Mutating a minibinder against a Penaeus IRE1-like kinase

The starting design was a helical minibinder of 80 residues, modelled against the serine/threonine-protein kinase/endoribonuclease IRE1-like protein of Penaeus, possibly a single domain of it. All structures and binding outcomes here came from computation, and none was measured experimentally.

Target: MEFCAGKTLTAMMKGKAPVGTILRGMHDLALKVREIHQAGFAHNDLKPDNVILETSTDGAVRARMIDFGLCTRLGVSPGFEGKPEGHRHVAPELLRRGVATVESDTFSLGILLRLVLGTYASSFPEKDFELLHLAEAMICPDPHWRPRFQMCLEVLADNRDAPRRESGEEGL

Starting binder: SRLELIIFLGQHIIHKGKRMLDAGEDPEEVAEYMQREFRRLRKKASDFSDEEIEEVEDALVELLDEFGFESIETLKGFVN

Below, residues numbered up to 80 are the binder's, and higher numbers are the target's. The binder's first helix lay across a largely helical surface that included Glu130, His133, Glu136, Ala137, Met151 and Val155. Its second helix covered Phe129, and its third reached Trp145. Each mutant was built from and compared with the reference, the best design up to that point.

The first mutant carried H12Q, in helix 1, where the histidine rested against His133, Glu136 and Ala137. The predicted effect was negative. Glutamine kept His133 and Ala137 but lost Glu136, and Leu5 slipped off Met151 and Val155. A flexible amide may have filled this site less well than the ring.

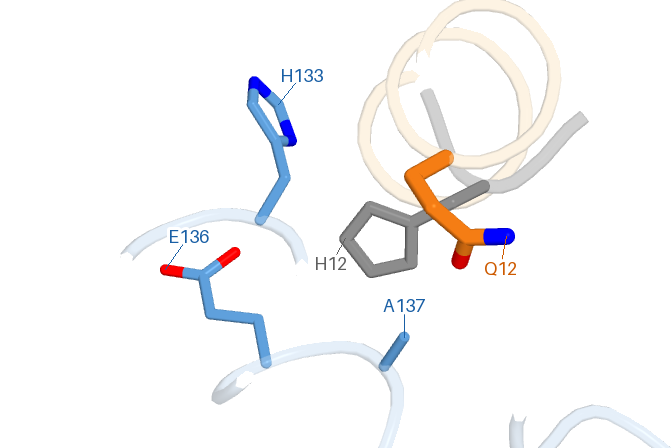
H12Q beside His133, Glu136 and Ala137, with the old side chain gray, the new one orange and target residues blue. The close-ups each come from a single predicted structure, whose polar contacts are dashed; only those that persist from model to model count as bonds in the text.

L5Q replaced a helix 1 leucine that touched Glu130, Met151 and Val155. It was predicted to be severely damaging. The binder adopted another pose, with Gln5 beside Ala137 and hydrogen-bonded to the Glu136 backbone. Leucine had probably been a hydrophobic anchor in this design.

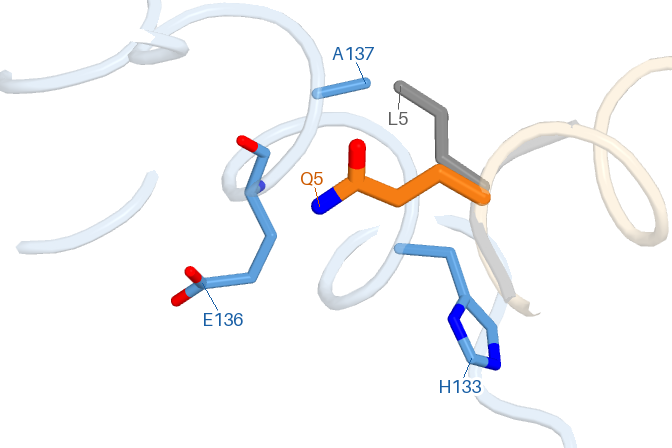
L5Q near His133, Glu136 and Ala137, with the old binder superposed on the new pose.

L41E altered a helix 2 leucine lying against Phe129. This mutant was expected to be a much weaker binder, and no reliable pose emerged. Burying a carboxylate against an aromatic ring was probably costly.

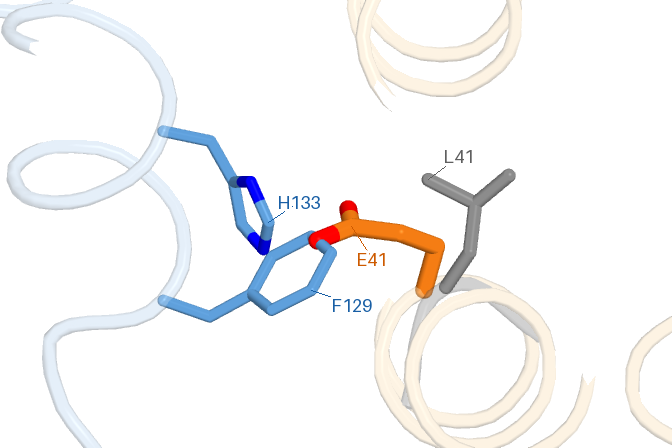
L41E near Phe129 and His133, overlaid on the earlier pose.

L5Q was then combined with E57D and T74A, in helices 3 and 4. Of the original residues, only Leu5 touched the target consistently. The predicted effect was strongly negative, and the binder could not be placed with confidence. The earlier single mutant suggested that losing Leu5 was explanation enough.

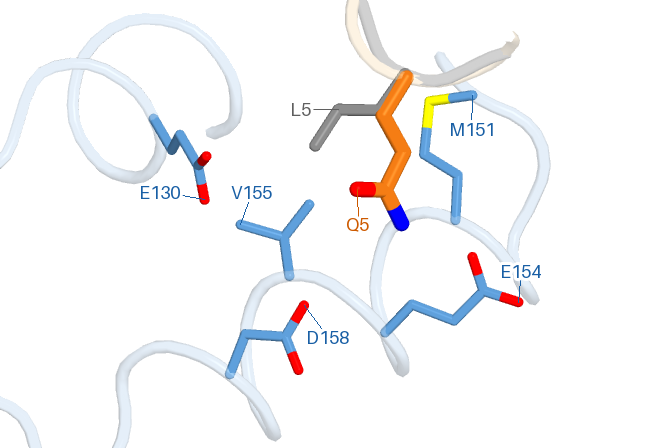
L5Q near Glu130, Met151, Val155 and Asp158, overlaid on the earlier pose.

K44R came with L60A. Lys44, in helix 2, lay against Phe129, while Leu60, in helix 3, had no regular target partner. The pair was predicted to be advantageous and became the reference. Arginine kept Phe129 and added a hydrogen bond to the Lys127 backbone and a salt bridge to Glu130, while Arg40 paired with Glu126. The guanidinium group plausibly suited this acidic edge, though its effect was not separated from that of L60A.

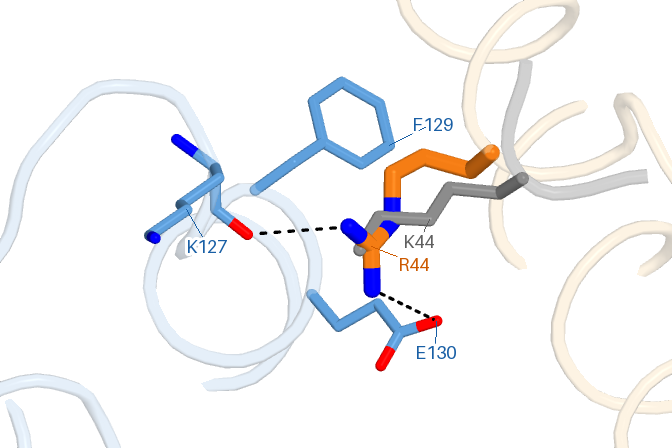
K44R with Lys127, Phe129 and Glu130.

The next mutant combined L5Q, L9F and R19M, all in helix 1. Leu5 met Glu130, Met151 and Val155, Leu9 met Phe129 and Glu130, and Arg19 only grazed Cys140. It was expected to be a stronger binder, and all three mutations were kept. Phe9 extended its reach to His133, Leu134 and Val155. Gln5 stayed against Met151 and Val155 and hydrogen-bonded to Asp158, while Met19 remained peripheral. The larger ring may have taken over the anchoring role, allowing a glutamine that had previously been harmful, but no mutation was isolated on this background.

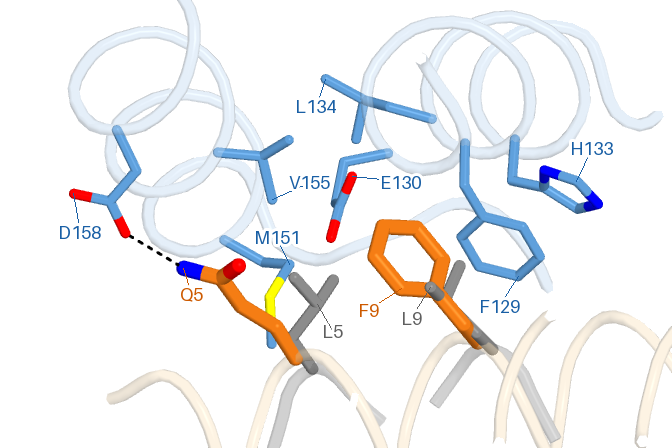
L9F and L5Q with Phe129, Glu130, His133, Leu134, Met151, Val155 and Asp158.

K76E reversed a charge in helix 4, at a position with no lasting target contact. The predicted effect was positive, and this mutant became the reference. Glu76 also stayed clear of the target. Lys16 regained a contact with Glu136, but the contacts offered no clear explanation.

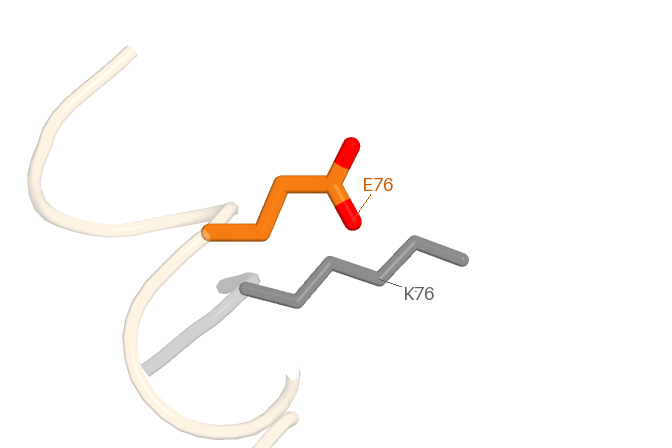
K76E, with no target residue close enough to draw.

F9R and R40K were tested together. Phe9 sat among Phe129, Glu130, His133 and Val155, and Arg40, in helix 2, touched Phe129 and hydrogen-bonded to the Glu126 backbone. A much weaker binder was expected, with no dependable pose. A charge in the partly hydrophobic site of Phe9 was a likely cause, although R40K could have contributed.

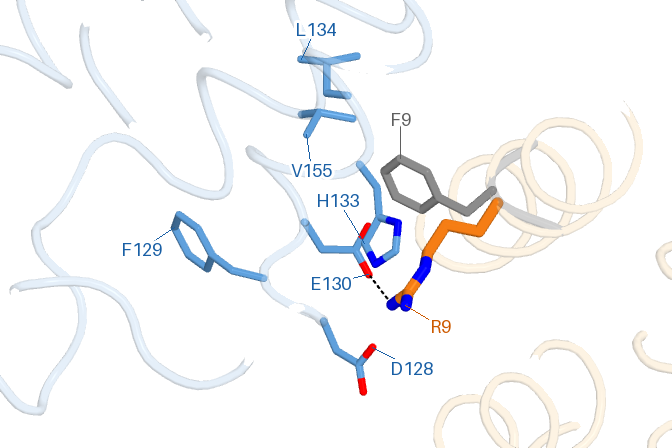
F9R near Phe129, Glu130, His133, Leu134 and Val155.

F8L was paired with R44L. Phe8, in helix 1, covered Ala137 and Pro147, while Arg44 engaged Lys127, Phe129 and Glu130. The combination was predicted to be highly damaging. Leu8 reached only Pro147. Leu44 still touched Phe129 and Glu130 but could form neither the hydrogen bond nor the salt bridge, and Gln5 lost its bond to Asp158. Either mutation could have been responsible.

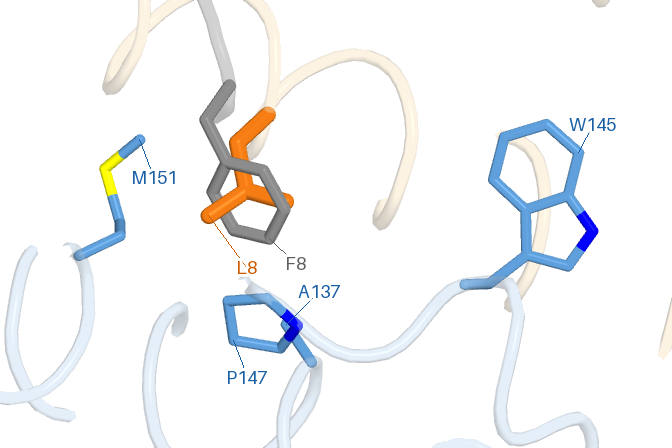
F8L near Ala137, Trp145, Pro147 and Met151.

F9N alone replaced the ring lying between Phe129, Glu130, His133 and Val155. Its predicted effect was sharply negative, leaving no trustworthy pose. A small polar side chain presumably left this space unfilled, supporting a central role for Phe9.

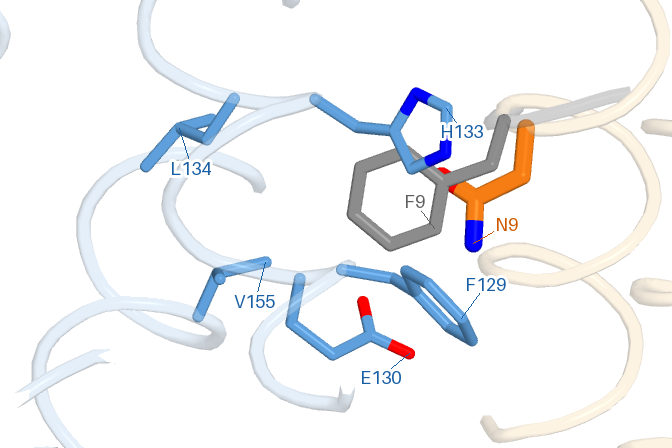
F9N near Phe129, Glu130, His133, Leu134 and Val155.

H12R was combined with R44V. In the reference, His12 hydrogen-bonded to Glu136 and touched Ala137, and Arg44 bonded to Lys127 and Glu130 beside Phe129. This mutant was expected to be a far weaker binder. Both replacements still touched the target but lost those polar bonds, and the salt bridge from Lys16 to Glu136 disappeared. Contact alone apparently could not replace these interactions.

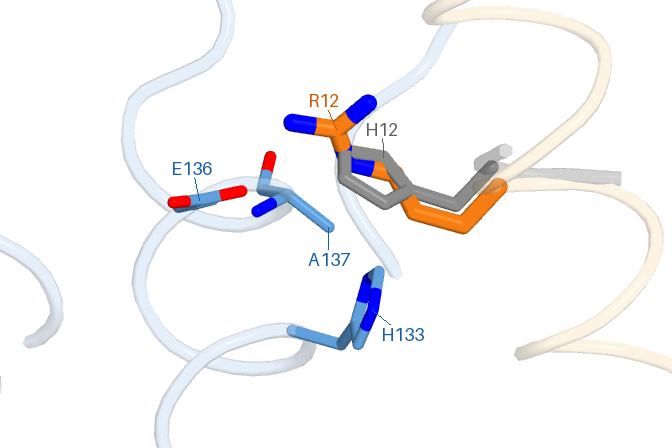
H12R with His133, Glu136 and Ala137.

K16R, E37M and F67W spanned three helices. Lys16 lay against Glu136 in a salt bridge, Glu37 hydrogen-bonded to His133, and Phe67 leaned on Trp145. Together they were predicted to be damaging. Arg16 kept the salt bridge and Trp67 stayed on Trp145, but Met37 only brushed Phe129 and His133, and His15 lost its hydrogen bond to Trp145. The missing hydrogen bonds may have mattered, though blame could not be assigned to one mutation.

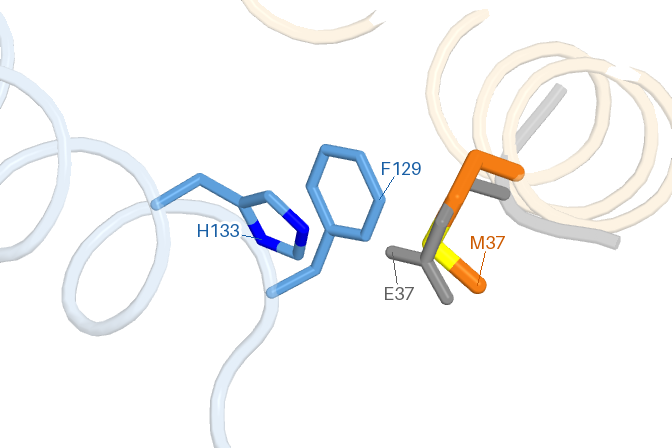
E37M near Phe129 and His133.

R2Q, E4A and F9Y all lay in helix 1. Arg2 formed a salt bridge with Glu130, Glu4 sat near the similarly charged Glu154, and Phe9 filled its site by Phe129 and His133. The predicted effect was strongly negative, and no pose was convincing. Any relief from removing the repulsion was perhaps outweighed by the lost salt bridge or a buried tyrosine hydroxyl.

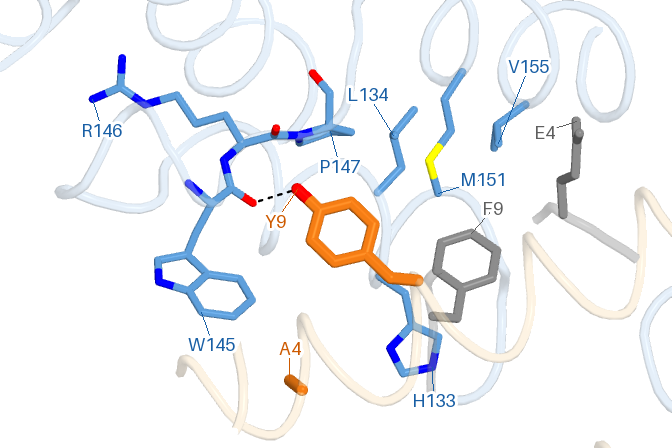
F9Y and E4A near His133, Leu134, Pro147, Met151 and Val155.

R44E reversed the charge of the arginine that engaged Lys127, Phe129 and Glu130. A much weaker binder was expected. Glutamate still touched Phe129, but lost the backbone hydrogen bond and put a negative charge beside Glu130. As with the leucine and valine mutants, the result suggested that covering Phe129 was not enough here.

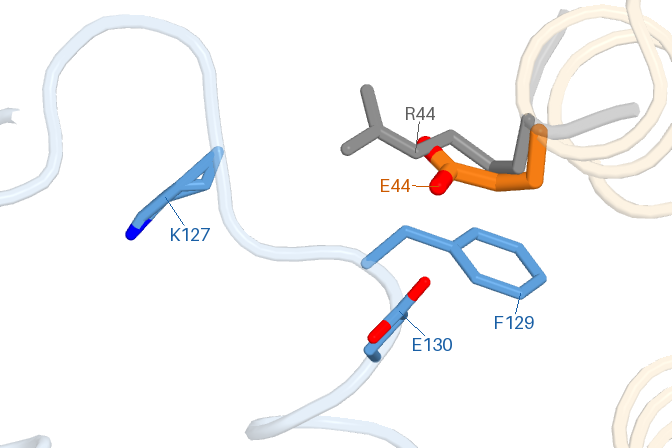
R44E with Lys127, Phe129 and Glu130.

H12R was next tried alone, replacing the histidine that bonded to Glu136 and touched Ala137. It was predicted to be damaging, though less so than with R44V. Arginine formed a salt bridge with Glu136 and a hydrogen bond to His133, while Lys16 lost close packing with Glu136. The new bonds did not translate into a better prediction, perhaps because the compact ring fitted better.

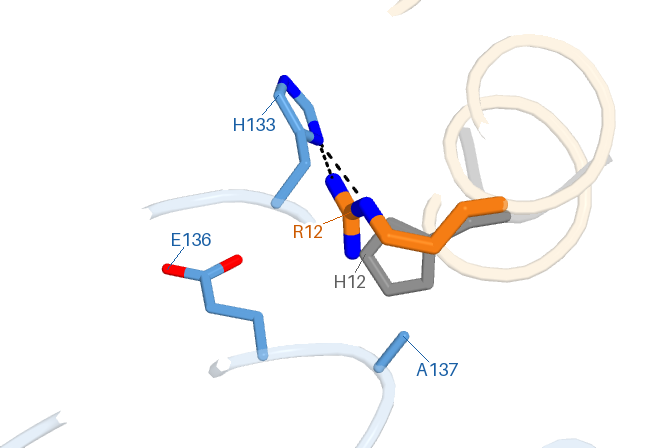
H12R as a single mutation, with His133, Glu136 and Ala137.

H15F changed a helix 1 histidine that both rested on Trp145 and hydrogen-bonded to it. The predicted effect was large and negative. Phenylalanine touched Trp145 and Cys140 but could not make the hydrogen bond, and His12 lost its own bond to Glu136. The site seemed to need a ring with polar atoms.

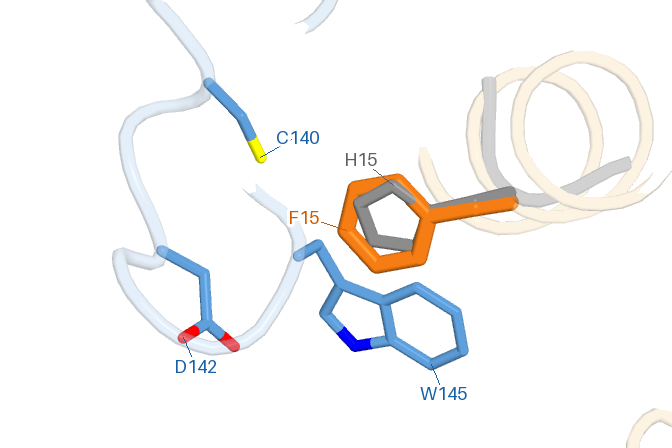
H15F near Cys140, Asp142 and Trp145.

S1A, R2S and H12W were introduced together. The backbone of the terminal Ser1 bonded to Glu154, Arg2 paired with Glu130, and His12 bonded to Glu136. This mutant was expected to be a far weaker binder. All those bonds vanished. Trp12 spread across His133, Glu136, Ala137 and Cys140, and Glu4 paired with Arg148, but Phe67 left Trp145. The added bulk may have shifted the binder, though the terminal mutations could also have been responsible.

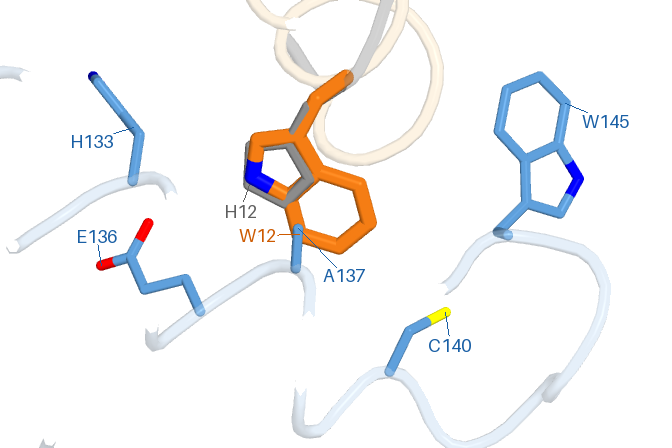
H12W with His133, Glu136, Ala137, Cys140 and Trp145.

Q5R replaced the glutamine that touched Met151 and Val155 and bonded to Asp158. It was predicted to be damaging. Arginine kept the hydrophobic contacts and formed salt bridges with Glu130 and Asp158, but Arg2 lost Glu130 and Ser1 lost Glu154. The two arginines probably competed for the same carboxylate.

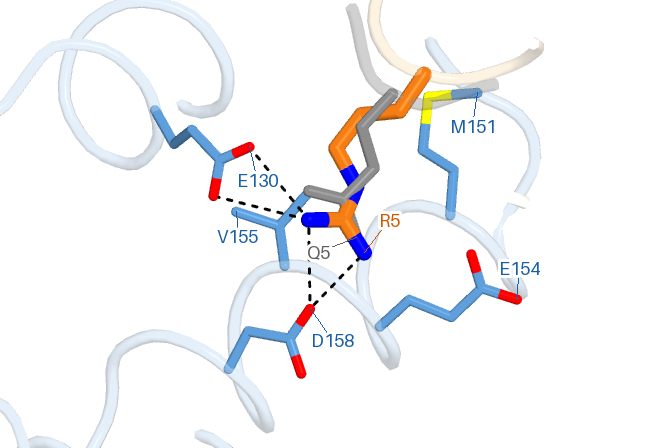
Q5R with Glu130, Met151, Glu154, Val155 and Asp158.

The best design was therefore the K76E mutant, which also carried L5Q, L9F, R19M, K44R and L60A. It had a confidently modelled interface and was expected to be a much stronger binder than the starting design.

Final binder: SRLEQIIFFGQHIIHKGKMMLDAGEDPEEVAEYMQREFRRLRKRASDFSDEEIEEVEDAAVELLDEFGFESIETLEGFVN

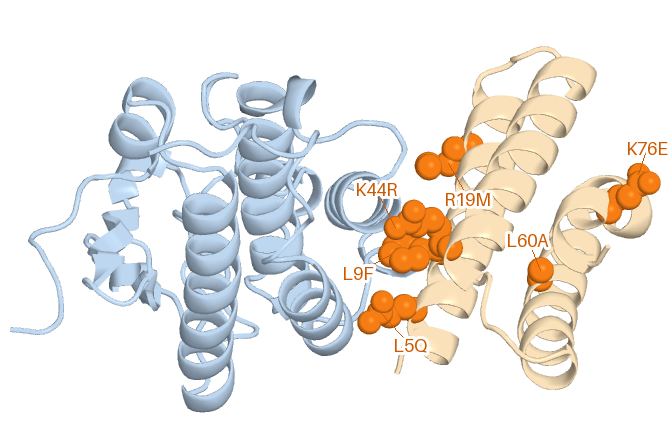
The final complex, with the target pale blue, the binder pale orange and side chains that differ from the start as orange spheres.

For this target, the predictions favored a hydrophobic center ringed by specific polar bonds. The center called for phenylalanine at binder position 9, among Phe129, His133 and Val155, and leucine at 41, against Phe129. Phe8 covered Ala137 and Pro147, and Leu63 and Phe67 met Trp145, although none was tested alone. Around them, the predictions favored arginine at 44 for Glu130 and the Lys127 backbone, histidine at 12 for Glu136, and histidine at 15 for Trp145. Arg2, Lys16, Glu37 and Arg40 supplied further polar bonds, with less direct evidence of their value. Glutamine at 5 was favored only in designs that also carried Phe9. The predictions argued against polar or charged residues at 9 and 41, acidic or purely hydrophobic ones at 44, replacing either histidine, and adding arginines that crowd a carboxylate already paired.